# Fitting a minibinder to a cysteine dioxygenase family protein

A tryptophan, with its broad double ring, marks the binding site on our target, a cysteine dioxygenase family protein from Hyalangium. Facing it is a 63-residue minibinder with a short strand followed by helices.

Target sequence: MKVGKRLEGVRVQPQSLGPFLHFRRGRYTRNLVYRDSRLEVVVNCWAAGTSSPIHDHSQQECWFSIQAGTFQLEDYPLLAGGLEPGYALLGSPSLTEAVGAGHVDYRGPLDSIHRVTALQGPAVTLHVYAAPVERCLVFDVRRRRCSCRQLSYHSVFGRPVEARPGSELLSRL

Starting binder: MRIVDFDPEKGKEKAQKLIKLFEKEFGDKSSKEARRAYIEGLFKVFVGLDDPKEALERIKKKR

Every structure and binding effect here is a computational prediction, and none comes from the laboratory. Each design mutates the template, the best binder so far, and is compared with it. Mutations always refer to the binder.

## The strand and the helical face

What does p.Arg2Lys/p.Phe46Leu do? The binder's Arg2 pairs its backbone with the target and forms a salt bridge to target Glu8, while Phe46, in the second helix, rests on target Val33, Tyr34, Leu39 and Val41. This design is predicted to bind far worse. Lys2 keeps the backbone bonds but loses the bridge, and Leu46 reaches only Val41. Leucine is probably too small to cover this hydrophobic patch, though either mutation could contribute.

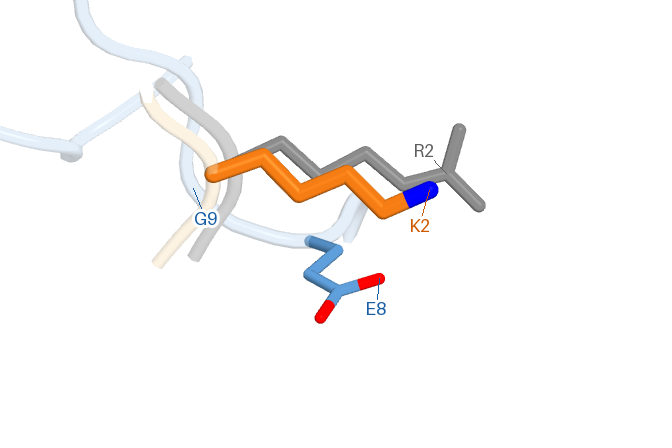
The binder's p.Arg2Lys near target Glu8 and Gly9, with the old side chain gray, the new one orange and target residues blue. In every panel, a dashed line is a polar contact in that particular model; the text counts only contacts that most of the models share.

How about p.Ile19Glu/p.Glu40Phe? Ile19, in the first helix, leans on target Arg38, and Glu40, in the second, on target Leu7 and Trp63. The modelled interaction gets weaker. Yet Glu19 gains a salt bridge to Arg38, and Phe40 adds target Val10 and Val104. Losses elsewhere, including the hydrogen bond from binder Gln16 to target Tyr34, may outweigh these gains.

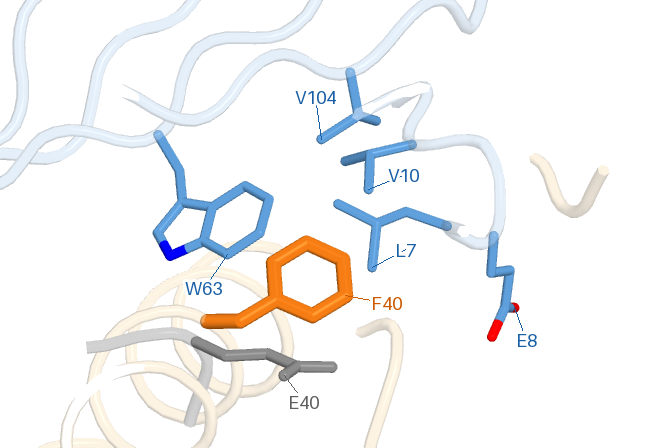
The binder's p.Glu40Phe among target Leu7, Val10, Trp63 and Val104.

## The loop and the helices beside it

What follows from p.Phe6Met/p.Asp7Asn/p.Arg36Lys? Phe6, in the loop after the strand, touches target Val12, Ser16 and Leu17. Asp7 has no steady partner, and Arg36, in the second helix, lies against target Tyr106. The design is predicted to bind better and becomes the template. Met6 keeps Val12 and a backbone hydrogen bond to Ser16, Asn7 stays free, and Lys36 keeps Tyr106. Binder Asp5 now also bonds to Ser16, so flexible methionine may let the loop settle, although no mutation is isolated.

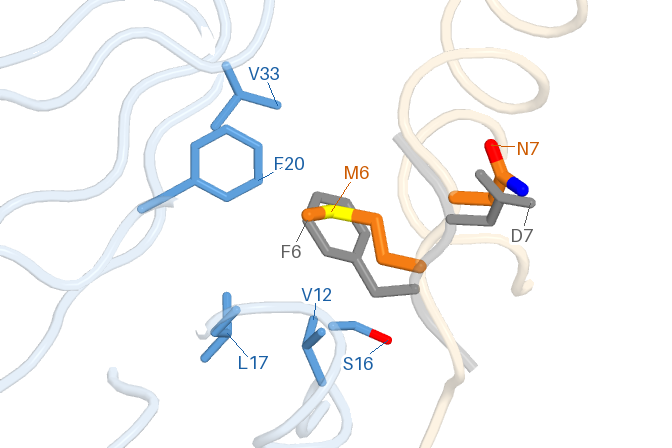
The binder's p.Phe6Met/p.Asp7Asn beside target Val12, Ser16, Leu17, Phe20 and Val33.

What if p.Met6Phe/p.Ile39Leu comes next? Met6 rests on target Val12, and Ile39, in the second helix, on target Glu61, Tyr106 and Ala130. The pair is predicted to weaken binding. Phe6 now lies against target Ser16, Phe20 and Val33, and binder Leu39 adds target Trp63. However, the hydrogen bonds from binder Arg2 to target Gly9 and binder Asp5 to Ser16 disappear, suggesting a disturbed strand and loop.

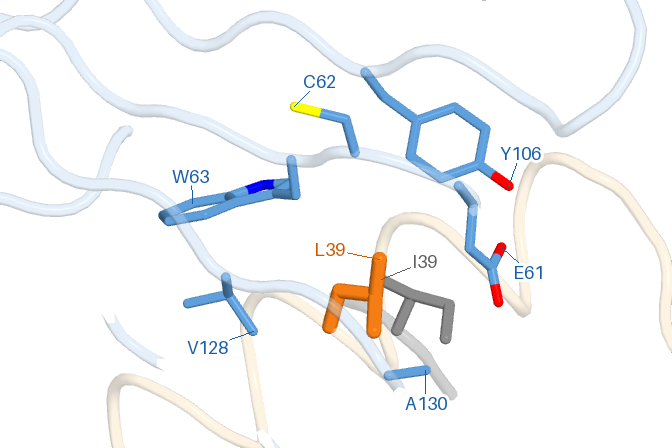
The binder's p.Ile39Leu near target Glu61, Trp63, Tyr106 and Ala130.

How does p.Ile3Gln/p.Lys12Pro/p.Lys36Tyr fare? Ile3, on the strand, touches target Gln13; Lys12, in the first helix, touches target Tyr34; and Lys36 touches target Tyr106. The modelled interaction gets much weaker. All those partners remain, and Tyr36 adds target Val3, but binder Pro8 leaves target Val33. Proline lacks the backbone hydrogen that helices rely on, making Pro12 a plausible culprit.

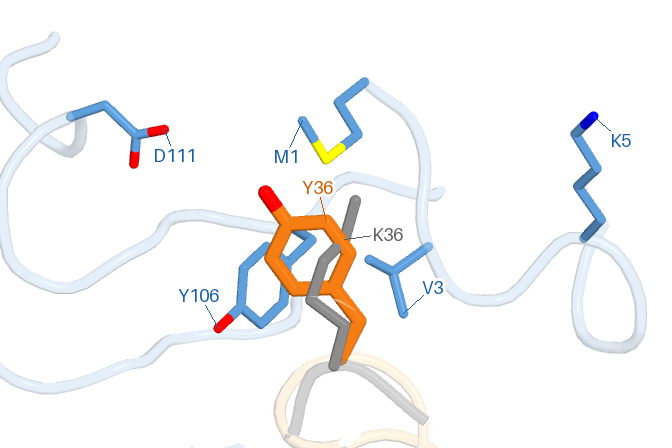
The binder's p.Lys36Tyr near target Val3, Lys5 and Tyr106.

And p.Leu21Glu/p.Arg35Ala? Leu21, in the first helix, has no lasting target contact, whereas Arg35, in the second, forms a salt bridge with target Glu61. This design is predicted to bind worse. Glu21 finds no partner, and Ala35 only grazes Glu61. The missing charge pair is the likeliest explanation, though Glu21 could affect the binder's own fold.

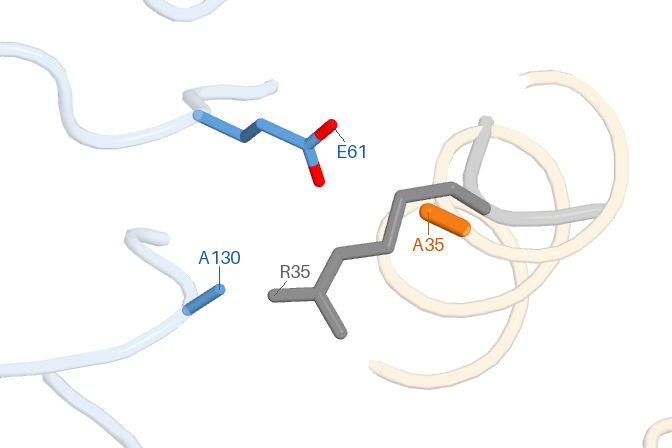
The binder's p.Arg35Ala near target Glu61 and Ala130.

## The strand pairing and the target's Arg38

What happens with p.Val4Asp/p.Gln16Asn/p.Glu40Val? Val4 pairs its backbone with target Arg11 and Gln13 and rests its side chain on target Val12. Gln16 hydrogen-bonds to target Tyr34, and Glu40 touches target Trp63. The design is predicted to bind far worse, and no reliable placement emerges. Aspartate favors strands poorly and would put charge against a hydrophobic neighbor, which may explain part of the loss.

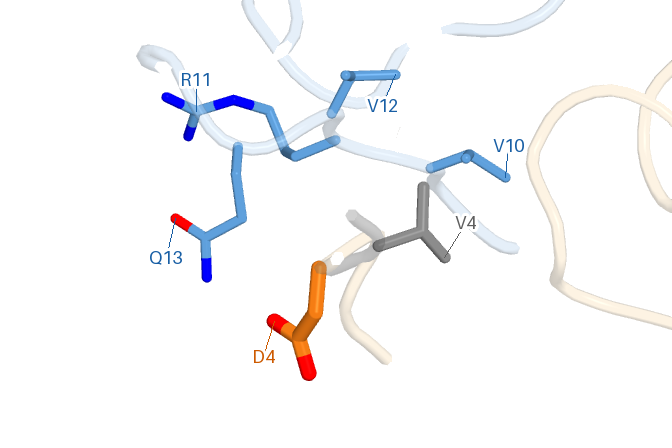
The binder's p.Val4Asp, overlaid on the template's pose, beside target Val10, Arg11, Val12 and Gln13.

Does p.Val4Ala/p.Ile19Gly/p.Leu42Phe behave differently? Val4 sits on target Val12, Ile19 on target Arg38, and Leu42, in the second helix, on target Leu39. These mutations are predicted to weaken binding greatly, and the binder shifts position. Ala4 keeps its backbone bonds but loses Val12, Gly19 hardly reaches Arg38, and Phe42 still meets Leu39. Backbone pairing probably needs side-chain support, and glycine may also loosen the helix.

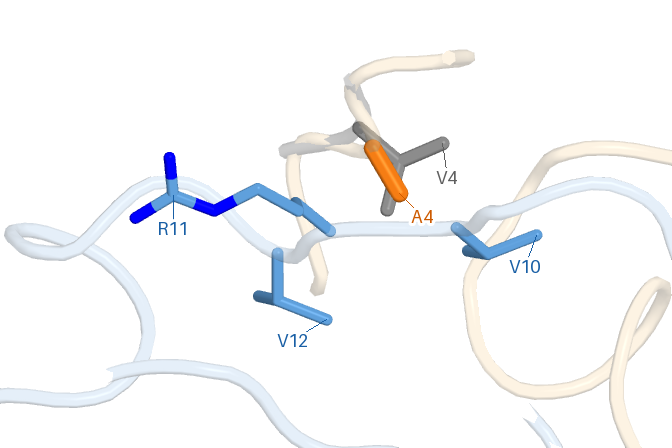
The binder's p.Val4Ala beside target Val10, Arg11 and Val12.

## Around Trp63 and the rim

What comes of p.Ile39Val/p.Leu56Phe? Ile39 touches target Glu61, Tyr106 and Ala130, while Leu56, in the third helix, has no steady target partner. The modelled interaction gets stronger, and this design becomes the template. Val39 keeps those neighbors and adds target Trp63, and binder Leu42 reaches Ala130. The smaller side chain may seat the helix more closely, though Phe56, still without a partner, could help indirectly.

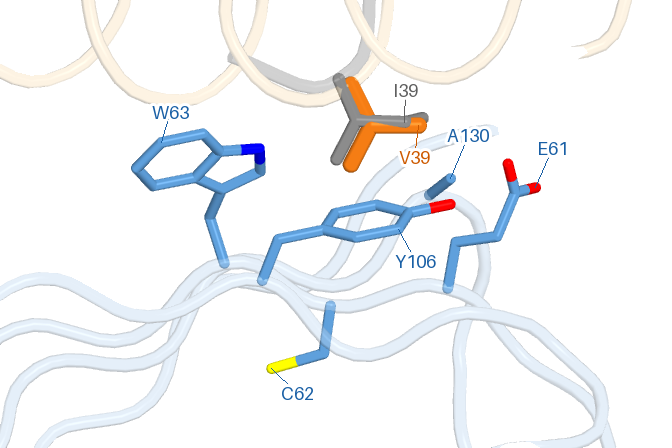
The binder's p.Ile39Val among target Glu61, Cys62, Trp63, Tyr106 and Ala130.

Where does p.Glu23Ile/p.Leu49Ala lead? Glu23, in the first helix, forms a salt bridge with target Arg38, and Leu49, in a loop, just brushes target Val10. The design is predicted to bind better and is carried forward as the template. Ile23 lies against Arg38 without a bridge, and Ala49 settles on Val10. Binder Val4 also gains Val10, and Met6 gains target Phe20. Arginine's hydrocarbon stem can suit a nonpolar neighbor, and trimming position 49 may allow a closer fit.

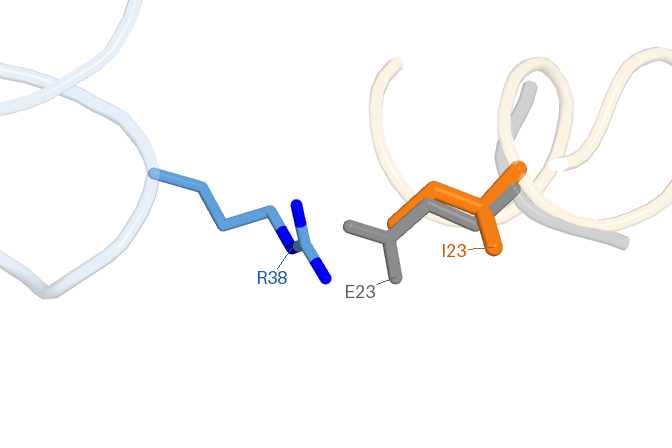
The binder's p.Glu23Ile beside target Arg38.

What about p.Arg2Trp/p.Val39Leu/p.Val47Tyr? Arg2 makes backbone bonds to target Gly9 and Arg11. Val39 touches target Glu61, Cys62, Trp63 and Tyr106, and Val47, further along its helix, touches target Val12. The modelled interaction becomes far weaker. Trp2 keeps the backbone bonds, binder Leu39 adds target Ala130, and Tyr47 adds target Val41 and Leu126. But binder Val4, Leu42 and Phe46 each lose contact with a neighbor, so the added bulk may wedge the surfaces apart.

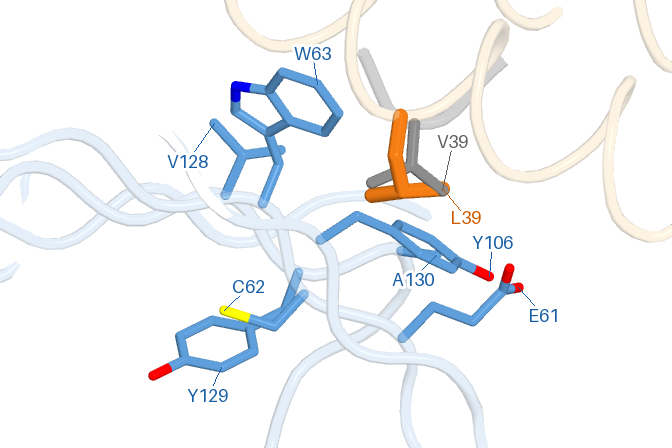
The binder's p.Val39Leu near target Glu61, Cys62, Trp63, Tyr106 and Ala130.

How does the site respond to p.Lys36Phe/p.Val39Ser? Lys36 rests on target Tyr106, and Val39 sits among target Glu61, Cys62, Trp63 and Tyr106. Predicted binding is about the same, so the template stays. Phe36 spans Trp63 and Tyr106, while Ser39 keeps Glu61 and hydrogen-bonds to Trp63. The ring and the new bond may offset the packing that valine supplied.

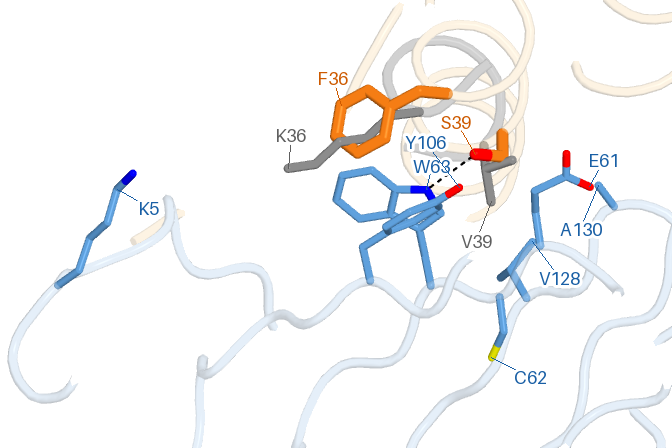
The binder's p.Lys36Phe/p.Val39Ser near target Glu61, Cys62, Trp63 and Tyr106.

## The hydrophobic patch and its edges

What is the effect of p.Ile3Phe/p.Leu42Arg? Ile3 lies against target Gln13, and Leu42 against target Leu39 and Ala130. The pair is predicted to weaken binding sharply, leaving the binder without a trustworthy position. Arg42 would bring charge into a nonpolar contact, a likely cost, though Phe3 may contribute.

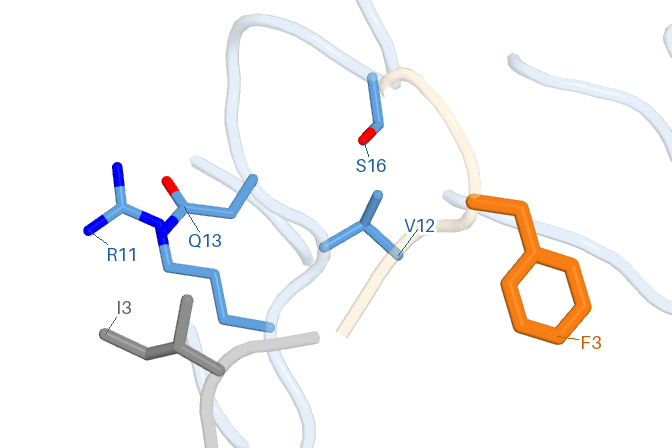
The binder's p.Ile3Phe, overlaid on the template's pose, near target Arg11, Val12, Gln13 and Ser16.

And with p.Met6Ile/p.Phe46Gln? Met6 touches target Val12 and Phe20, and Phe46 covers target Val33, Tyr34, Leu39 and Val41. This design is predicted to bind much worse, and its placement is uncertain. Polar glutamine is probably a poor cover for the patch, and branched isoleucine may fit the loop less easily than methionine.

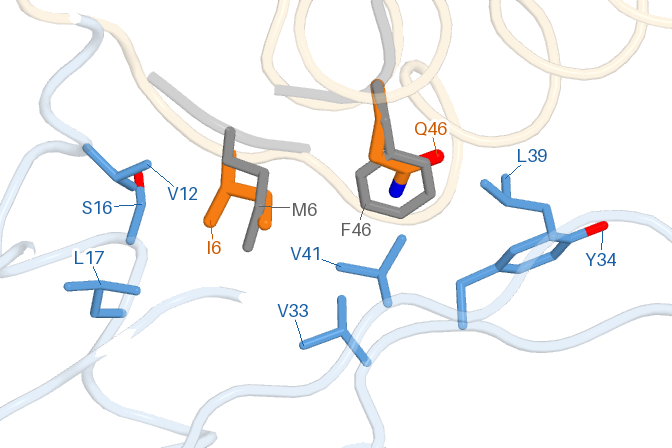
The binder's p.Met6Ile/p.Phe46Gln near target Val12, Val33, Tyr34, Leu39 and Val41.

What does p.Asp5Glu/p.Ile19Ala/p.Arg35Phe bring? Asp5, in the loop, now only skims target Gln13 and Ser16. Ile19 leans on target Arg38, and Arg35 pairs with target Glu61. The modelled interaction gets far weaker, with no dependable arrangement of the chains. Phenylalanine cannot form the salt bridge and alanine offers Arg38 little surface, so the losses may add up.

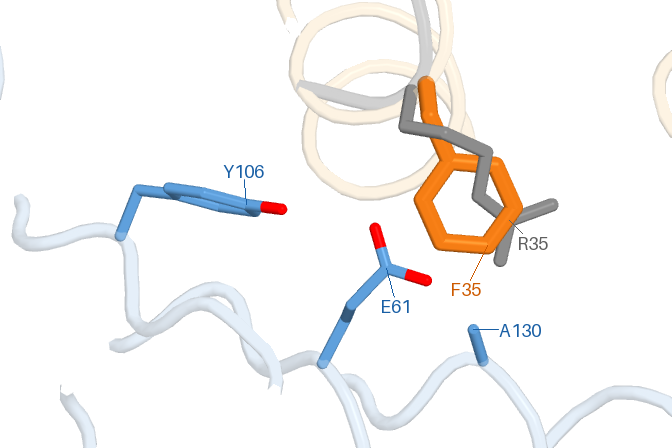
The binder's p.Arg35Phe, overlaid on the template's pose, near target Glu61, Tyr106 and Ala130.

How would p.Leu42Phe/p.Lys44Ile/p.Phe46Val fare? All three sit in the second helix, where Leu42 touches target Leu39 and Ala130, Lys44 grazes target Glu8, and Phe46 covers the patch around target Val33. The design is predicted to bind far worse and cannot be placed with confidence. Valine probably leaves the patch underfilled, while Phe42 may crowd its edge.

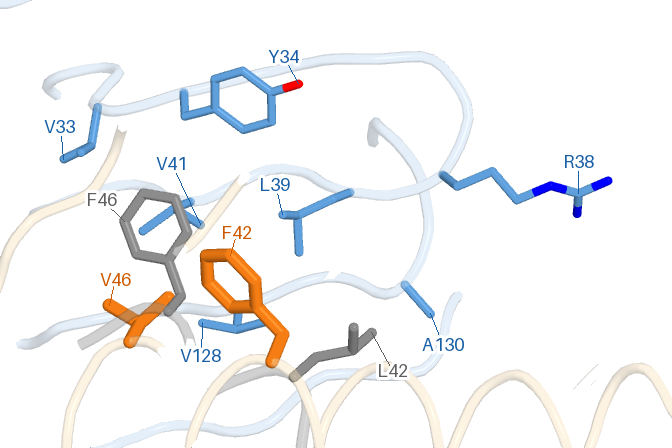
The binder's p.Leu42Phe/p.Phe46Val, overlaid on the template's pose, near target Val33, Tyr34, Leu39, Val41 and Ala130.

What happens under p.Met6Ala/p.Lys36Leu? Met6 lies on target Val12 and Phe20, and Lys36 on target Tyr106. These mutations are predicted to weaken binding substantially. Ala6 keeps Val12 and the backbone bond to target Ser16 but loses Phe20, while Leu36 keeps Tyr106 and adds target Val3. Binder Val4, Val39 and Phe46 also lose contacts. Since position 36 accepted phenylalanine in an earlier pair, the shortened residue 6 is the likelier cause.

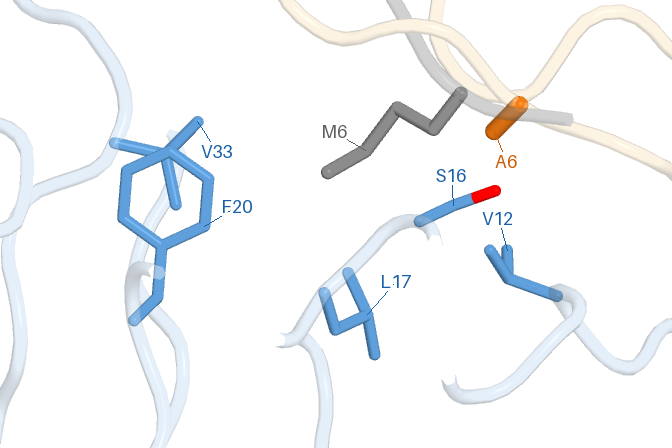
The binder's p.Met6Ala near target Val12, Ser16, Leu17, Phe20 and Val33.

## What the target wants

The best design carries p.Phe6Met/p.Asp7Asn/p.Glu23Ile/p.Arg36Lys/p.Ile39Val/p.Leu49Ala/p.Leu56Phe. It is predicted to bind far better than the starting binder, with a confidently modelled interface.

Final binder: MRIVDMNPEKGKEKAQKLIKLFIKEFGDKSSKEARKAYVEGLFKVFVGADDPKEAFERIKKKR

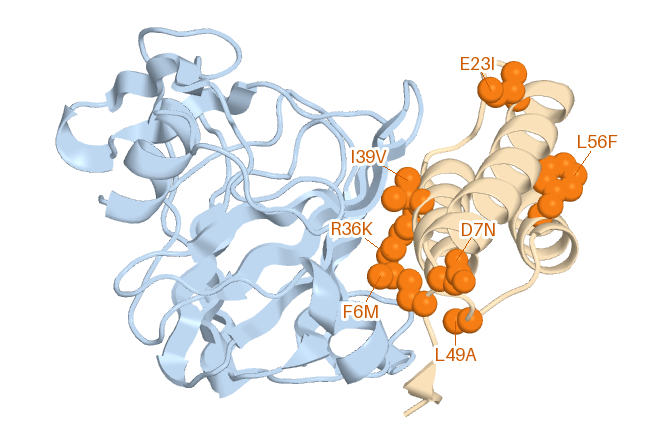
The final complex, with the target pale blue, the binder pale orange and side chains that differ from the start as orange spheres.

Because the mutations come in groups, preferences at single positions are inferences. The predictions favor a binder strand paired with target Gly9, Arg11 and Gln13, supported by Val4 on target Val10 and Val12. They also favor a long, flexible Met6 reaching target Phe20.

On the binder's second helix, they favor aromatic Phe46 over target Val33, Tyr34, Leu39 and Val41, with leucine at 42 beside it. Phe43, never mutated, rests on target Trp63 and its neighbors. Position 39 appears to suit a small residue such as valine, and Arg35 supplies the positive charge for target Glu61. At the rim, isoleucines at binder positions 19 and 23 suit target Arg38, and alanine at 49 suits target Val10.

The predictions discourage shrinking binder residues 4, 6, 19 or 46, putting charge at 4 or 42, placing proline at 12, and adding bulk at 39 or 47. An extra contact or salt bridge is no guarantee of stronger predicted binding, especially when the surrounding fit loosens.